# Side-chain replacements in a nanobody against a Bacillota carbohydrate-binding protein

A tryptophan in a loop of the target, a carbohydrate-binding protein from Bacillota, joined a histidine and a cysteine in meeting a proline of the starting nanobody. Every structure and binding outcome described here was computed rather than measured.

Target: MHHERVNVIPEIPRRGSEVSIKYKGILFENGADAIWMHYGFDGWSNVADLQMEKQHDGFYCKVKAEGRKDLNLCFKDSADHWDNNMGINWNIPIR

Starting nanobody: QVQLQESGGGLVQPGGSLRLSCSASGSVSSNFLFGWYRQALGKQRELVANILGKGSAYYIDSVKGRFTISRDNAKNMVYLQMNSLKPEDTAVYFCNAHDLGGGGPGGGENYWGQGTQVTVSS

Predicted structure:
Amino acid sequence: MHHERVNVIPEIPRRGSEVSIKYKGILFENGADAIWMHYGFDGWSNVADLQMEKQHDGFYCKVKAEGRKDLNLCFKDSADHWDNNMGINWNIPIR
Amino acid sequence: QVQLQESGGGLVQPGGSLRLSCSASGSVSSNFLFGWYRQALGKQRELVANILGKGSAYYIDSVKGRFTISRDNAKNMVYLQMNSLKPEDTAVYFCNAHDLGGGGPGGGENYWGQGTQVTVSS
């Protein structure tokens, strides 16, 4: 069983509140120097890219939980490599 | 599109070495993440090592320092050099290729070989 590669705090954010995202998946494991979180809401509406901050143990960013149902995530590096969790992505419920 | 064929498995004594090979045929690019996975009897398949591009490699803790993944882009070959083998390394080893290039949330095809048995026993 793999260790968690995406950490989301809080795990079930309230609508309009701040959500902290940590990424340490395959792009980080293989040495990416820059990563963008590609995200949307409620089934990939209002899609945007946010450049994440590199730390020694992963990449970090914060977003507001502006959706009604969920926050959808995947990640890309500067070479257009994508980590989409084997096509499943990460879908964070919003309450 | 991409077909993978493993070779190099076999029976070895503890402390011994094996070199696994994975031949990739079809449309392969530098955007492919190649990995070796293993599945021991009665267990789930687990990652062992992966390599992206020409040299970015990742290893699980239990094999670090003993196993080395490498890639020959000219031959479309991926290798797993396994040294200091232990009985707990006994498993079927699978080659995996995952296209990370482009595609966003819906992109990326995933290919598996049929596996090669590695048995470490005295």
């Amino acid at each position: 069983m793999h260790h968690e590669r995406v950490n989301v705090i809080p795990e079930i954010p309230r609508r309009g509140s701040e959500v902290s995202i940590k990424y340490k998946g395959i792009l980080f494991e293989n040495g990416a120097d820059a990563i963008w979180m590609h995200y949307g809401f409620d089934g990939w509406s209002n899609v945007a890219d946010l450049q994440m901050e590199k730390q020694h143990d992963g990449f970090y960013c914060k977003v507001k939980a502006e959706g009604r149902k969920d926050l959808n995530l995947c990640f890309k590096d500067s070479a257009d490599h994508w980590d989409n969790n084997m096509g499943i992505n990460w879908n964070i419920p919003i309450r | 599109q991409v077909q993978l064929q493993e070779s190099g498995g076999g029976l070895v004594q503890p402390g011994g070495s094996l070199r696994l090979s994975c031949s990739a045929s079809g449309s392969v690019s530098s955007n492919f993440l190649f990995g070796w996975y293993r599945q021991a009897l009665g267990k789930q398949r687990e990652l062992v090592a992966n390599i992206l591009g020409k040299g970015s490699a990742y290893y699980i803790d239990s094999v670090k320092g003993r196993f080395t993944i490498s890639r020959d882009n000219a031959k479309n070959m991926v290798y797993l050099q396994m040294n200091s083998l232990k009985p707990e390394d006994t498993a079927v080893y699978f080659c995996n290729a995952h296209d990370l290039g482009g595609g966003g949330p819906g992109g990326g095809e995933n290919y598996w070989g049929q596996g090669t048995q590695v048995t470490v026993s005295s």

Numbering is sequential along each chain, not by an antibody scheme, and residues belong to the binder unless assigned to the target. Each round modified the parent, the best design up to that point.

## Round 1: Leu52Lys/Tyr58Phe/Pro105Ser

In CDR2, Leu52 rested against target Asn30 and His81, and Tyr58 against target Glu29. In CDR3, Pro105 contacted target His38, Trp44 and Cys74, while its backbone hydrogen-bonded to target Asn84 and Asn89. Predicted binding deteriorated sharply after these replacements, and no reliable pose emerged. Losing the proline's rigid, nonpolar ring was one possible cause.

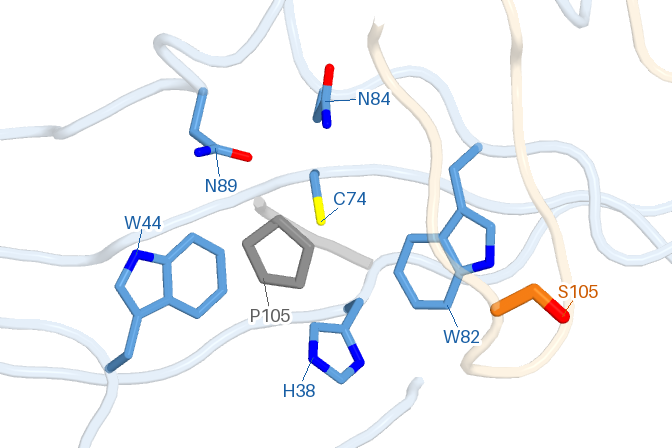
Pro105Ser overlaid on the parent's pose near target His38, Trp44 and Cys74, with the old side chain gray, the new one orange and target residues blue. Here and below, any dashes link polar atoms that lie close in one sampled model; the text goes by what most predictions agree on, which may be fewer bonds.

## Round 2: Asn50Ser

Asn50 in CDR2 hydrogen-bonded to target Asn30. Put simply, the serine variant was predicted to stick about as before. The shorter side chain only grazed that asparagine, suggesting the bond was dispensable.

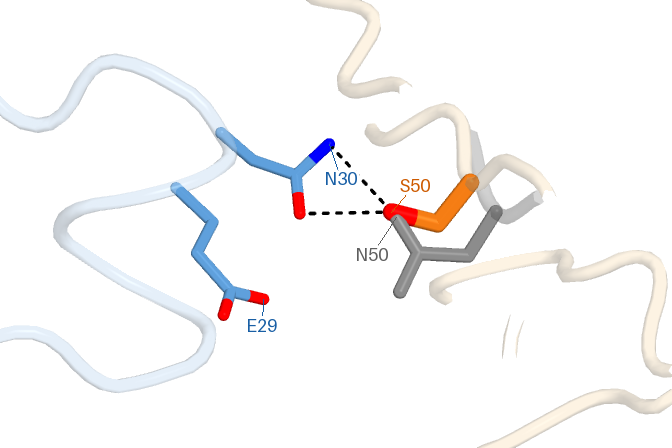
Asn50Ser beside target Glu29 and Asn30.

## Round 3: Ser56Phe/Gly103Val/Asn110Asp

Ser56 in CDR2 touched target Asn30 and hydrogen-bonded to its backbone. In CDR3, Gly103 and Asn110 brushed target Trp82 and Met86, respectively. The predicted effect was neither stronger nor weaker binding. Phe56 kept contact and a backbone hydrogen bond with target Asn30, and Val103 and Asp110 sat closer against their partners. Pro105 lost its bond to target Asn84, perhaps offsetting the added packing.

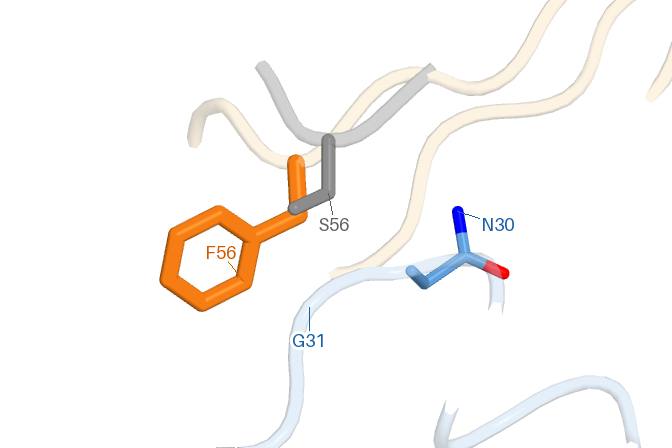
Ser56Phe beside target Asn30 and Gly31.

## Round 4: Ile51Leu/Leu100Val/Pro105Ala

Ile51 in CDR2 scarcely reached target Asn30, and Pro105 lay against target His38, Trp44 and Cys74. Leu100 in CDR3 contacted target Ile26 and His81 and made a backbone-to-backbone hydrogen bond with target Trp82. The replacements left the binder predicted to hold far less tightly, without a dependable pose. Trimming both CDR3 side chains may have removed needed nonpolar surface.

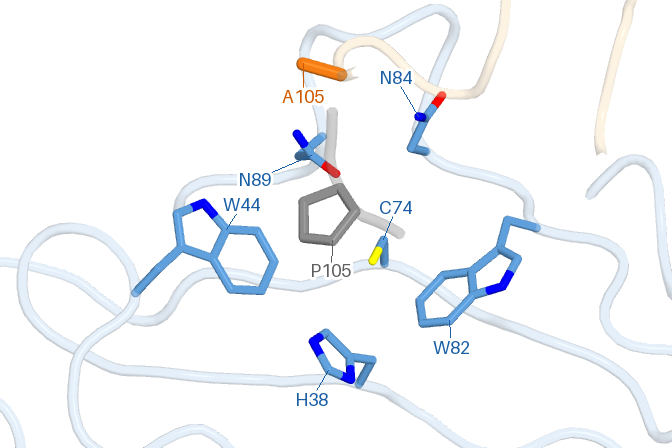
Pro105Ala overlaid on the parent's pose near target His38, Trp44 and Cys74.

## Round 5: Leu52Arg/Tyr58Ile/Leu100Phe

Leu52 met target Asn30 and His81, Tyr58 met target Glu29, and Leu100 met target Ile26 and His81. The variant was predicted to bind much worse and could not be placed with confidence. Added charge, a lost ring or extra bulk could each have been responsible.

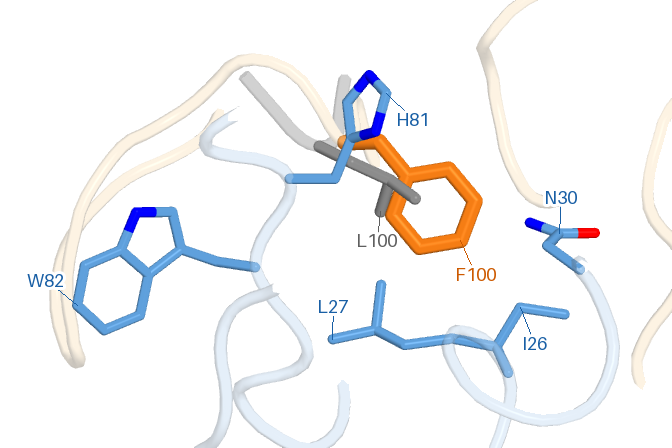
Leu100Phe near target Ile26, His81 and Trp82.

## Round 6: Tyr58Phe/Asp99Asn/Leu100Ile

Tyr58 lay against target Glu29 and Leu100 against target Ile26 and His81, whereas Asp99 in CDR3 had no stable partner. Predicted binding improved, and this variant became the parent.

Phe58 kept its contact and Asn99 still had none. Ile100 retained target His81 and the backbone bond to target Trp82, but not target Ile26. Asn50 gained a hydrogen bond to target Glu29, while Asn31 in CDR1 stopped packing against target His81. No single replacement could be credited, but the tyrosine hydroxyl appeared unnecessary.

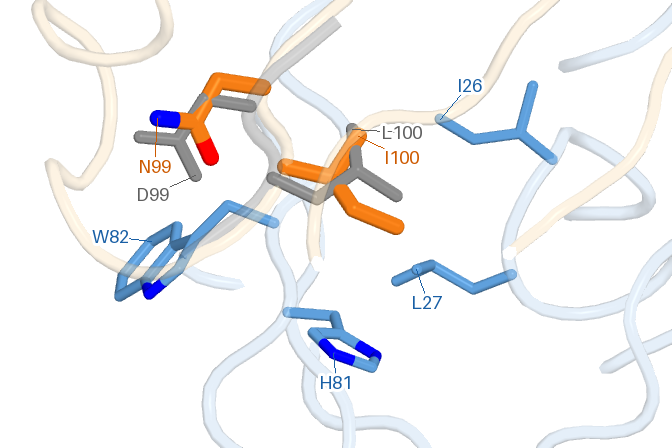
Leu100Ile/Asp99Asn near target Ile26, His81 and Trp82.

## Round 7: Gly104Lys

The backbone of Gly104 in CDR3 hydrogen-bonded to target Asn84. With lysine, the binder was expected to stick far less tightly, and no convincing pose remained. Glycine permits backbone angles that are costly for other residues, which this loop may have required.

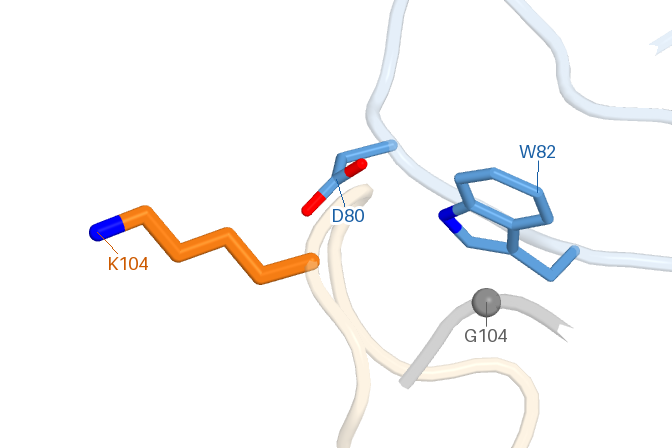
Gly104Lys overlaid on the parent's pose near target Asp80 and Trp82.

## Round 8: Phe58Tyr/Gly102Glu/Gly103Gln

Phe58 contacted target Glu29. In CDR3, Gly102 bonded backbone to backbone with target Asp80, and Gly103 grazed target Trp82. The computed effect was weaker binding. Tyr58 and Gln103 preserved the old contacts, but Glu102 only brushed target Asp80 and Trp82, and Pro105 lost its bond to target Asn84. Repulsion from the target's aspartate, or reduced loop flexibility, may have contributed.

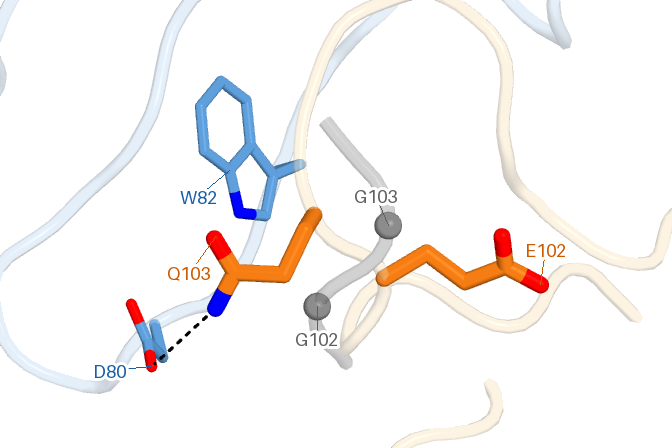
Gly102Glu/Gly103Gln near target Asp80 and Trp82.

## Round 9: Ala57Pro

Ala57 in CDR2 made no lasting target contact. Proline left the binder predicted to hold about as tightly. It also stayed clear of the target, and the backbone apparently tolerated its ring.

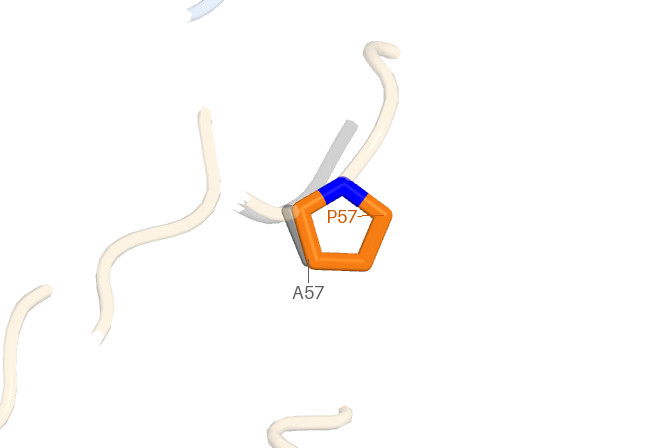
Ala57Pro, with no target residue close enough to draw.

## Round 10: Lys54Gly/His98Gln

Lys54 in CDR2 lacked a steady partner, while His98 in CDR3 leaned on target Met86. The variant was predicted to bind better and became the parent. Gly54 remained out of contact, and Gln98 still met the methionine. The contacts therefore neither explained the gain nor showed which replacement mattered.

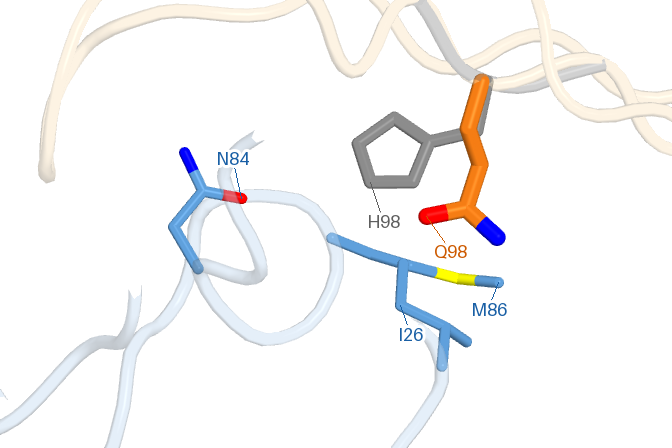
His98Gln near target Ile26, Asn84 and Met86.

## Round 11: Gly55Ser

Gly55 in CDR2 had no consistent target contact. Modelled binding improved with serine, which was carried forward. Ser55 itself made no steady contact, but framework Tyr37 gained a hydrogen bond to target Arg5, Ser56 gained one to target Asn30, and Phe58 reached target His3. Serine may have acted indirectly by settling CDR2.

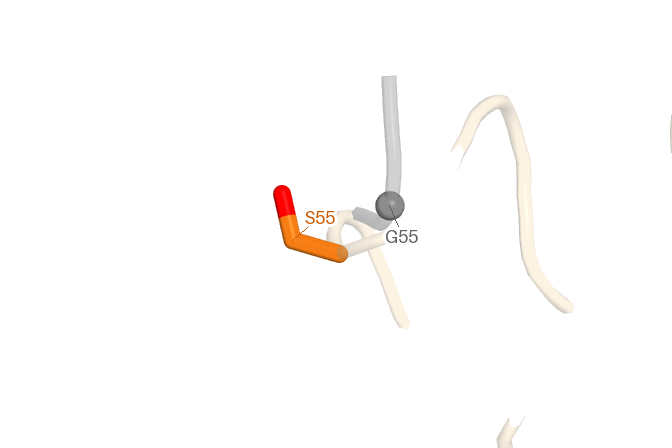
Gly55Ser, with no target residue within drawing range.

## Round 12: Phe58Leu

Phe58 now lay against target His3 and Glu29. Put simply, leucine was predicted to make the binder stick far less tightly, with no trustworthy pose. Since both tyrosine and phenylalanine had been accommodated, a flat aromatic face seemed to matter more than hydrophobicity alone.

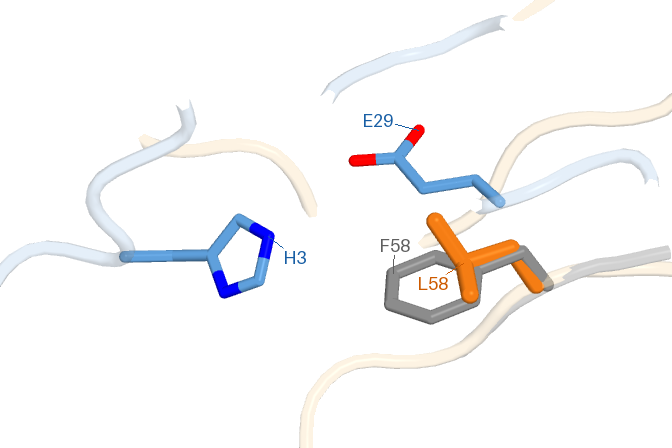
Phe58Leu overlaid on the parent's pose near target His3 and Glu29.

## Round 13: Val28Ile

Val28 in CDR1 had no persistent target contact. The expected effect of isoleucine was neither stronger nor weaker binding. Its extra carbon likewise found no partner.

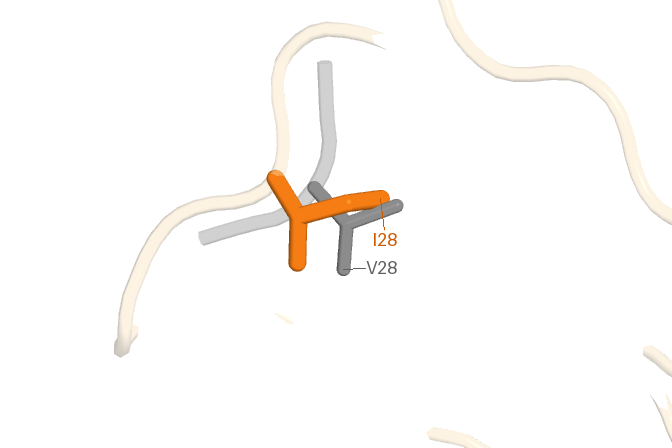
Val28Ile, with no target residue near enough to show.

## Round 14: Leu52Val

Leu52 rested on target Asn30. Valine left the binder predicted to hold far less tightly, and its placement became uncertain. The shorter, β-branched side chain perhaps lacked leucine's reach. The longer lysine and arginine, tried only in combinations, would instead have brought charge to this contact.

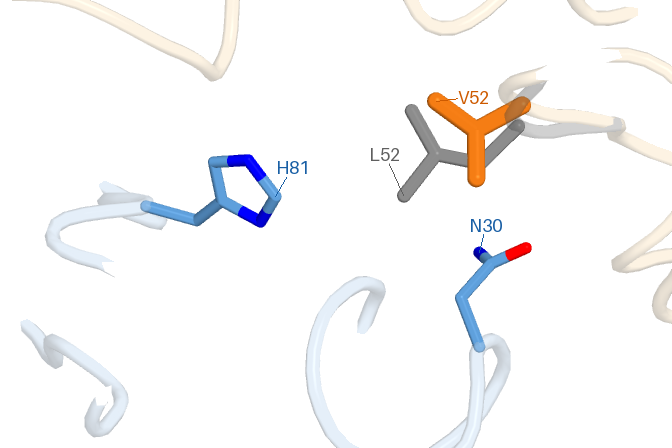
Leu52Val overlaid on the parent's pose near target Asn30 and His81.

## Round 15: Gly104Asn

Gly104 offered its backbone to target Asn84. Asparagine was predicted to make the binder bind much worse. Asn104 merely skimmed target Trp82 and Asn84, Asn31 lost its hydrogen bond to target His81, and Phe58 parted from target His3. These distant losses suggested that disturbing the loop had shifted the whole binder.

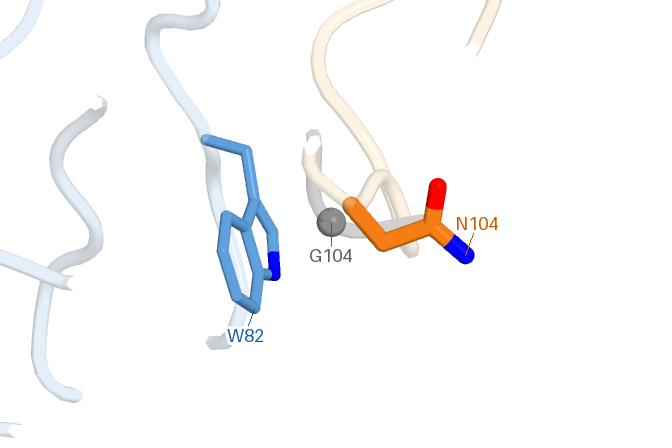
Gly104Asn beside target Trp82.

## Round 16: Pro105Val

Pro105 nestled against target His38, Trp44 and Cys74. Predicted binding deteriorated severely with valine, leaving no credible pose. Valine is nonpolar and similar in size, so proline's ring shape or backbone constraint was probably what counted.

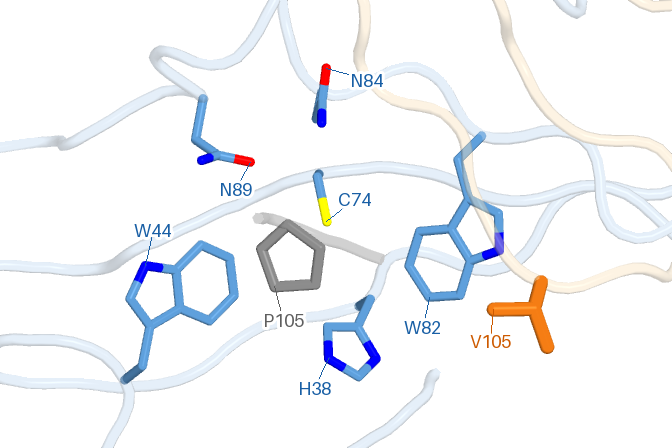
Pro105Val overlaid on the parent's pose near target His38, Trp44 and Cys74.

## Round 17: Phe58Leu/Pro105Asp

Phe58 touched target His3 and Glu29, and Pro105 touched target His38, Trp44 and Cys74. This variant was expected to stick far less tightly and had no reliable pose. A carboxylate would plausibly suit the proline's site poorly, but Phe58Leu alone had already produced such an outcome.

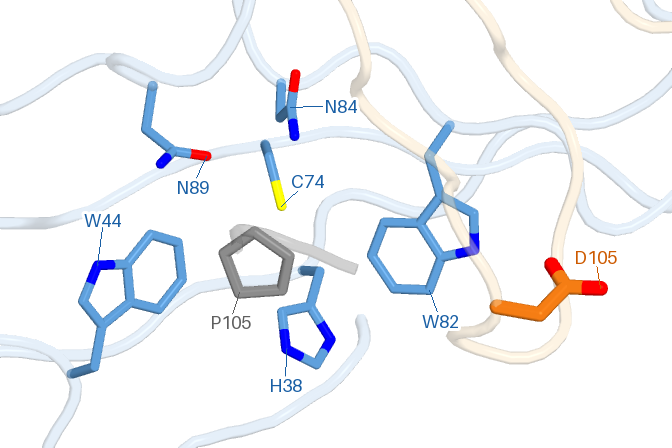
Pro105Asp overlaid on the parent's pose near target His38, Trp44 and Cys74.

## Round 18: Asn50Gln/Phe58Arg

Asn50 hydrogen-bonded to target Glu29 and Asn30, and Phe58 contacted target His3 and Glu29. The computed effect was much weaker binding. Gln50 lost both bonds and only brushed target Ile26. Arg58 kept target Glu29 but not His3, and Tyr37 lost target Arg5 and Met86. An opposite charge beside the glutamate apparently could not compensate, although the two replacements were not separated.

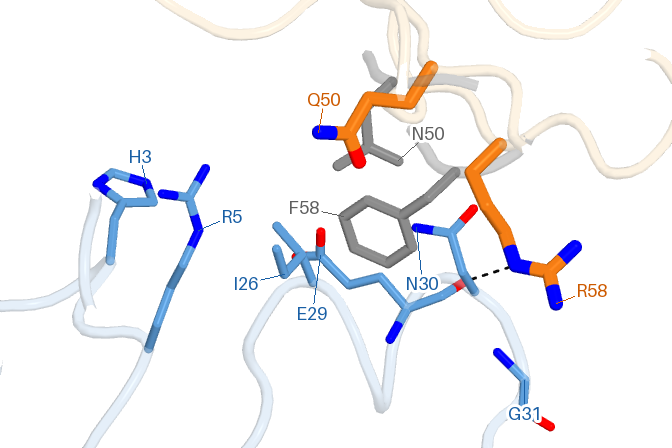
Asn50Gln/Phe58Arg near target His3, Arg5, Glu29 and Asn30.

## Round 19: Gly104His

Gly104 bonded through its backbone to target Asn84. Histidine left the binder predicted to hold less tightly. His104 preserved that bond and Gly103 gained a backbone bond to target Trp82, but Pro105 lost its bond to target Asn84. The decline was milder than with the smaller asparagine, so backbone geometry seemed a likelier cause than bulk alone.

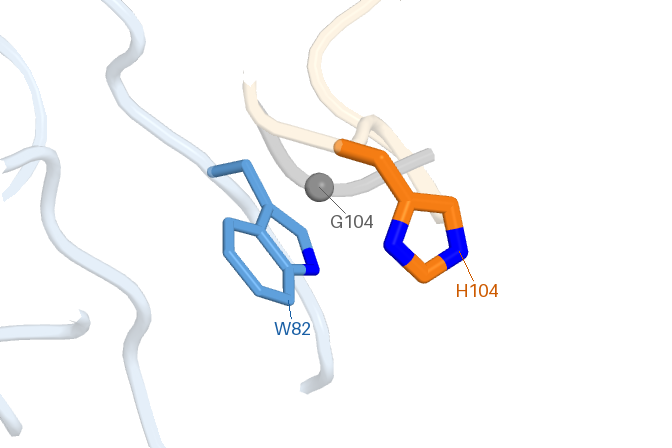
Gly104His beside target Trp82.

## The final design

The best design came from round 11 and carried Lys54Gly/Gly55Ser/Tyr58Phe/His98Gln/Asp99Asn/Leu100Ile. It was predicted to bind far better than the start, with moderate confidence in the modelled interface.

Final nanobody: QVQLQESGGGLVQPGGSLRLSCSASGSVSSNFLFGWYRQALGKQRELVANILGGSSAFYIDSVKGRFTISRDNAKNMVYLQMNSLKPEDTAVYFCNAQNIGGGGPGGGENYWGQGTQVTVSS

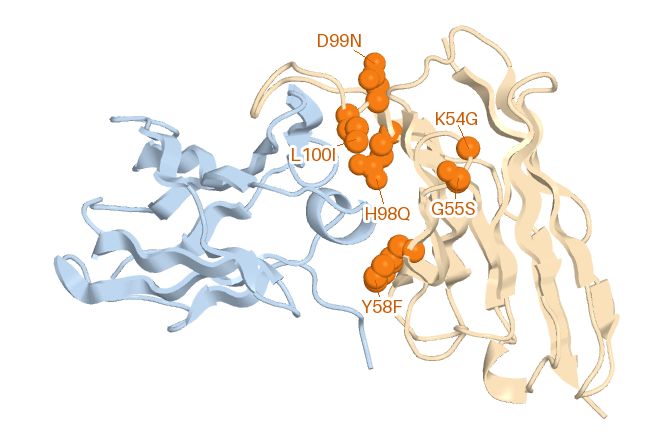
The final complex, with the target pale blue, the binder pale orange and side chains differing from the start as orange spheres.

## What the predictions favored

The predictions favored a CDR3 that engaged target Asp80, Trp82, Asn84 and Asn89 through its backbone, with glycine at 104, probably glycine at 102, and Pro105 against target His38, Trp44 and Cys74. Leucine or isoleucine at 100 suited target His81, and histidine or glutamine at 98 suited target Met86.

In CDR2, they favored leucine at 52 against target Asn30 and an aromatic ring at 58 against target Glu29 and His3. A small polar residue served at 50, and serine was preferred to glycine at 55 despite making no steady contact. Positions 28 and 57 tolerated the replacements tried.

The changes to avoid were adding a side chain at 104, replacing Pro105, shortening Leu52 and removing the ring at 58. Charged residues at 52, 58, 102 and 105 appeared only in variants with poorer predicted binding, though always alongside other replacements.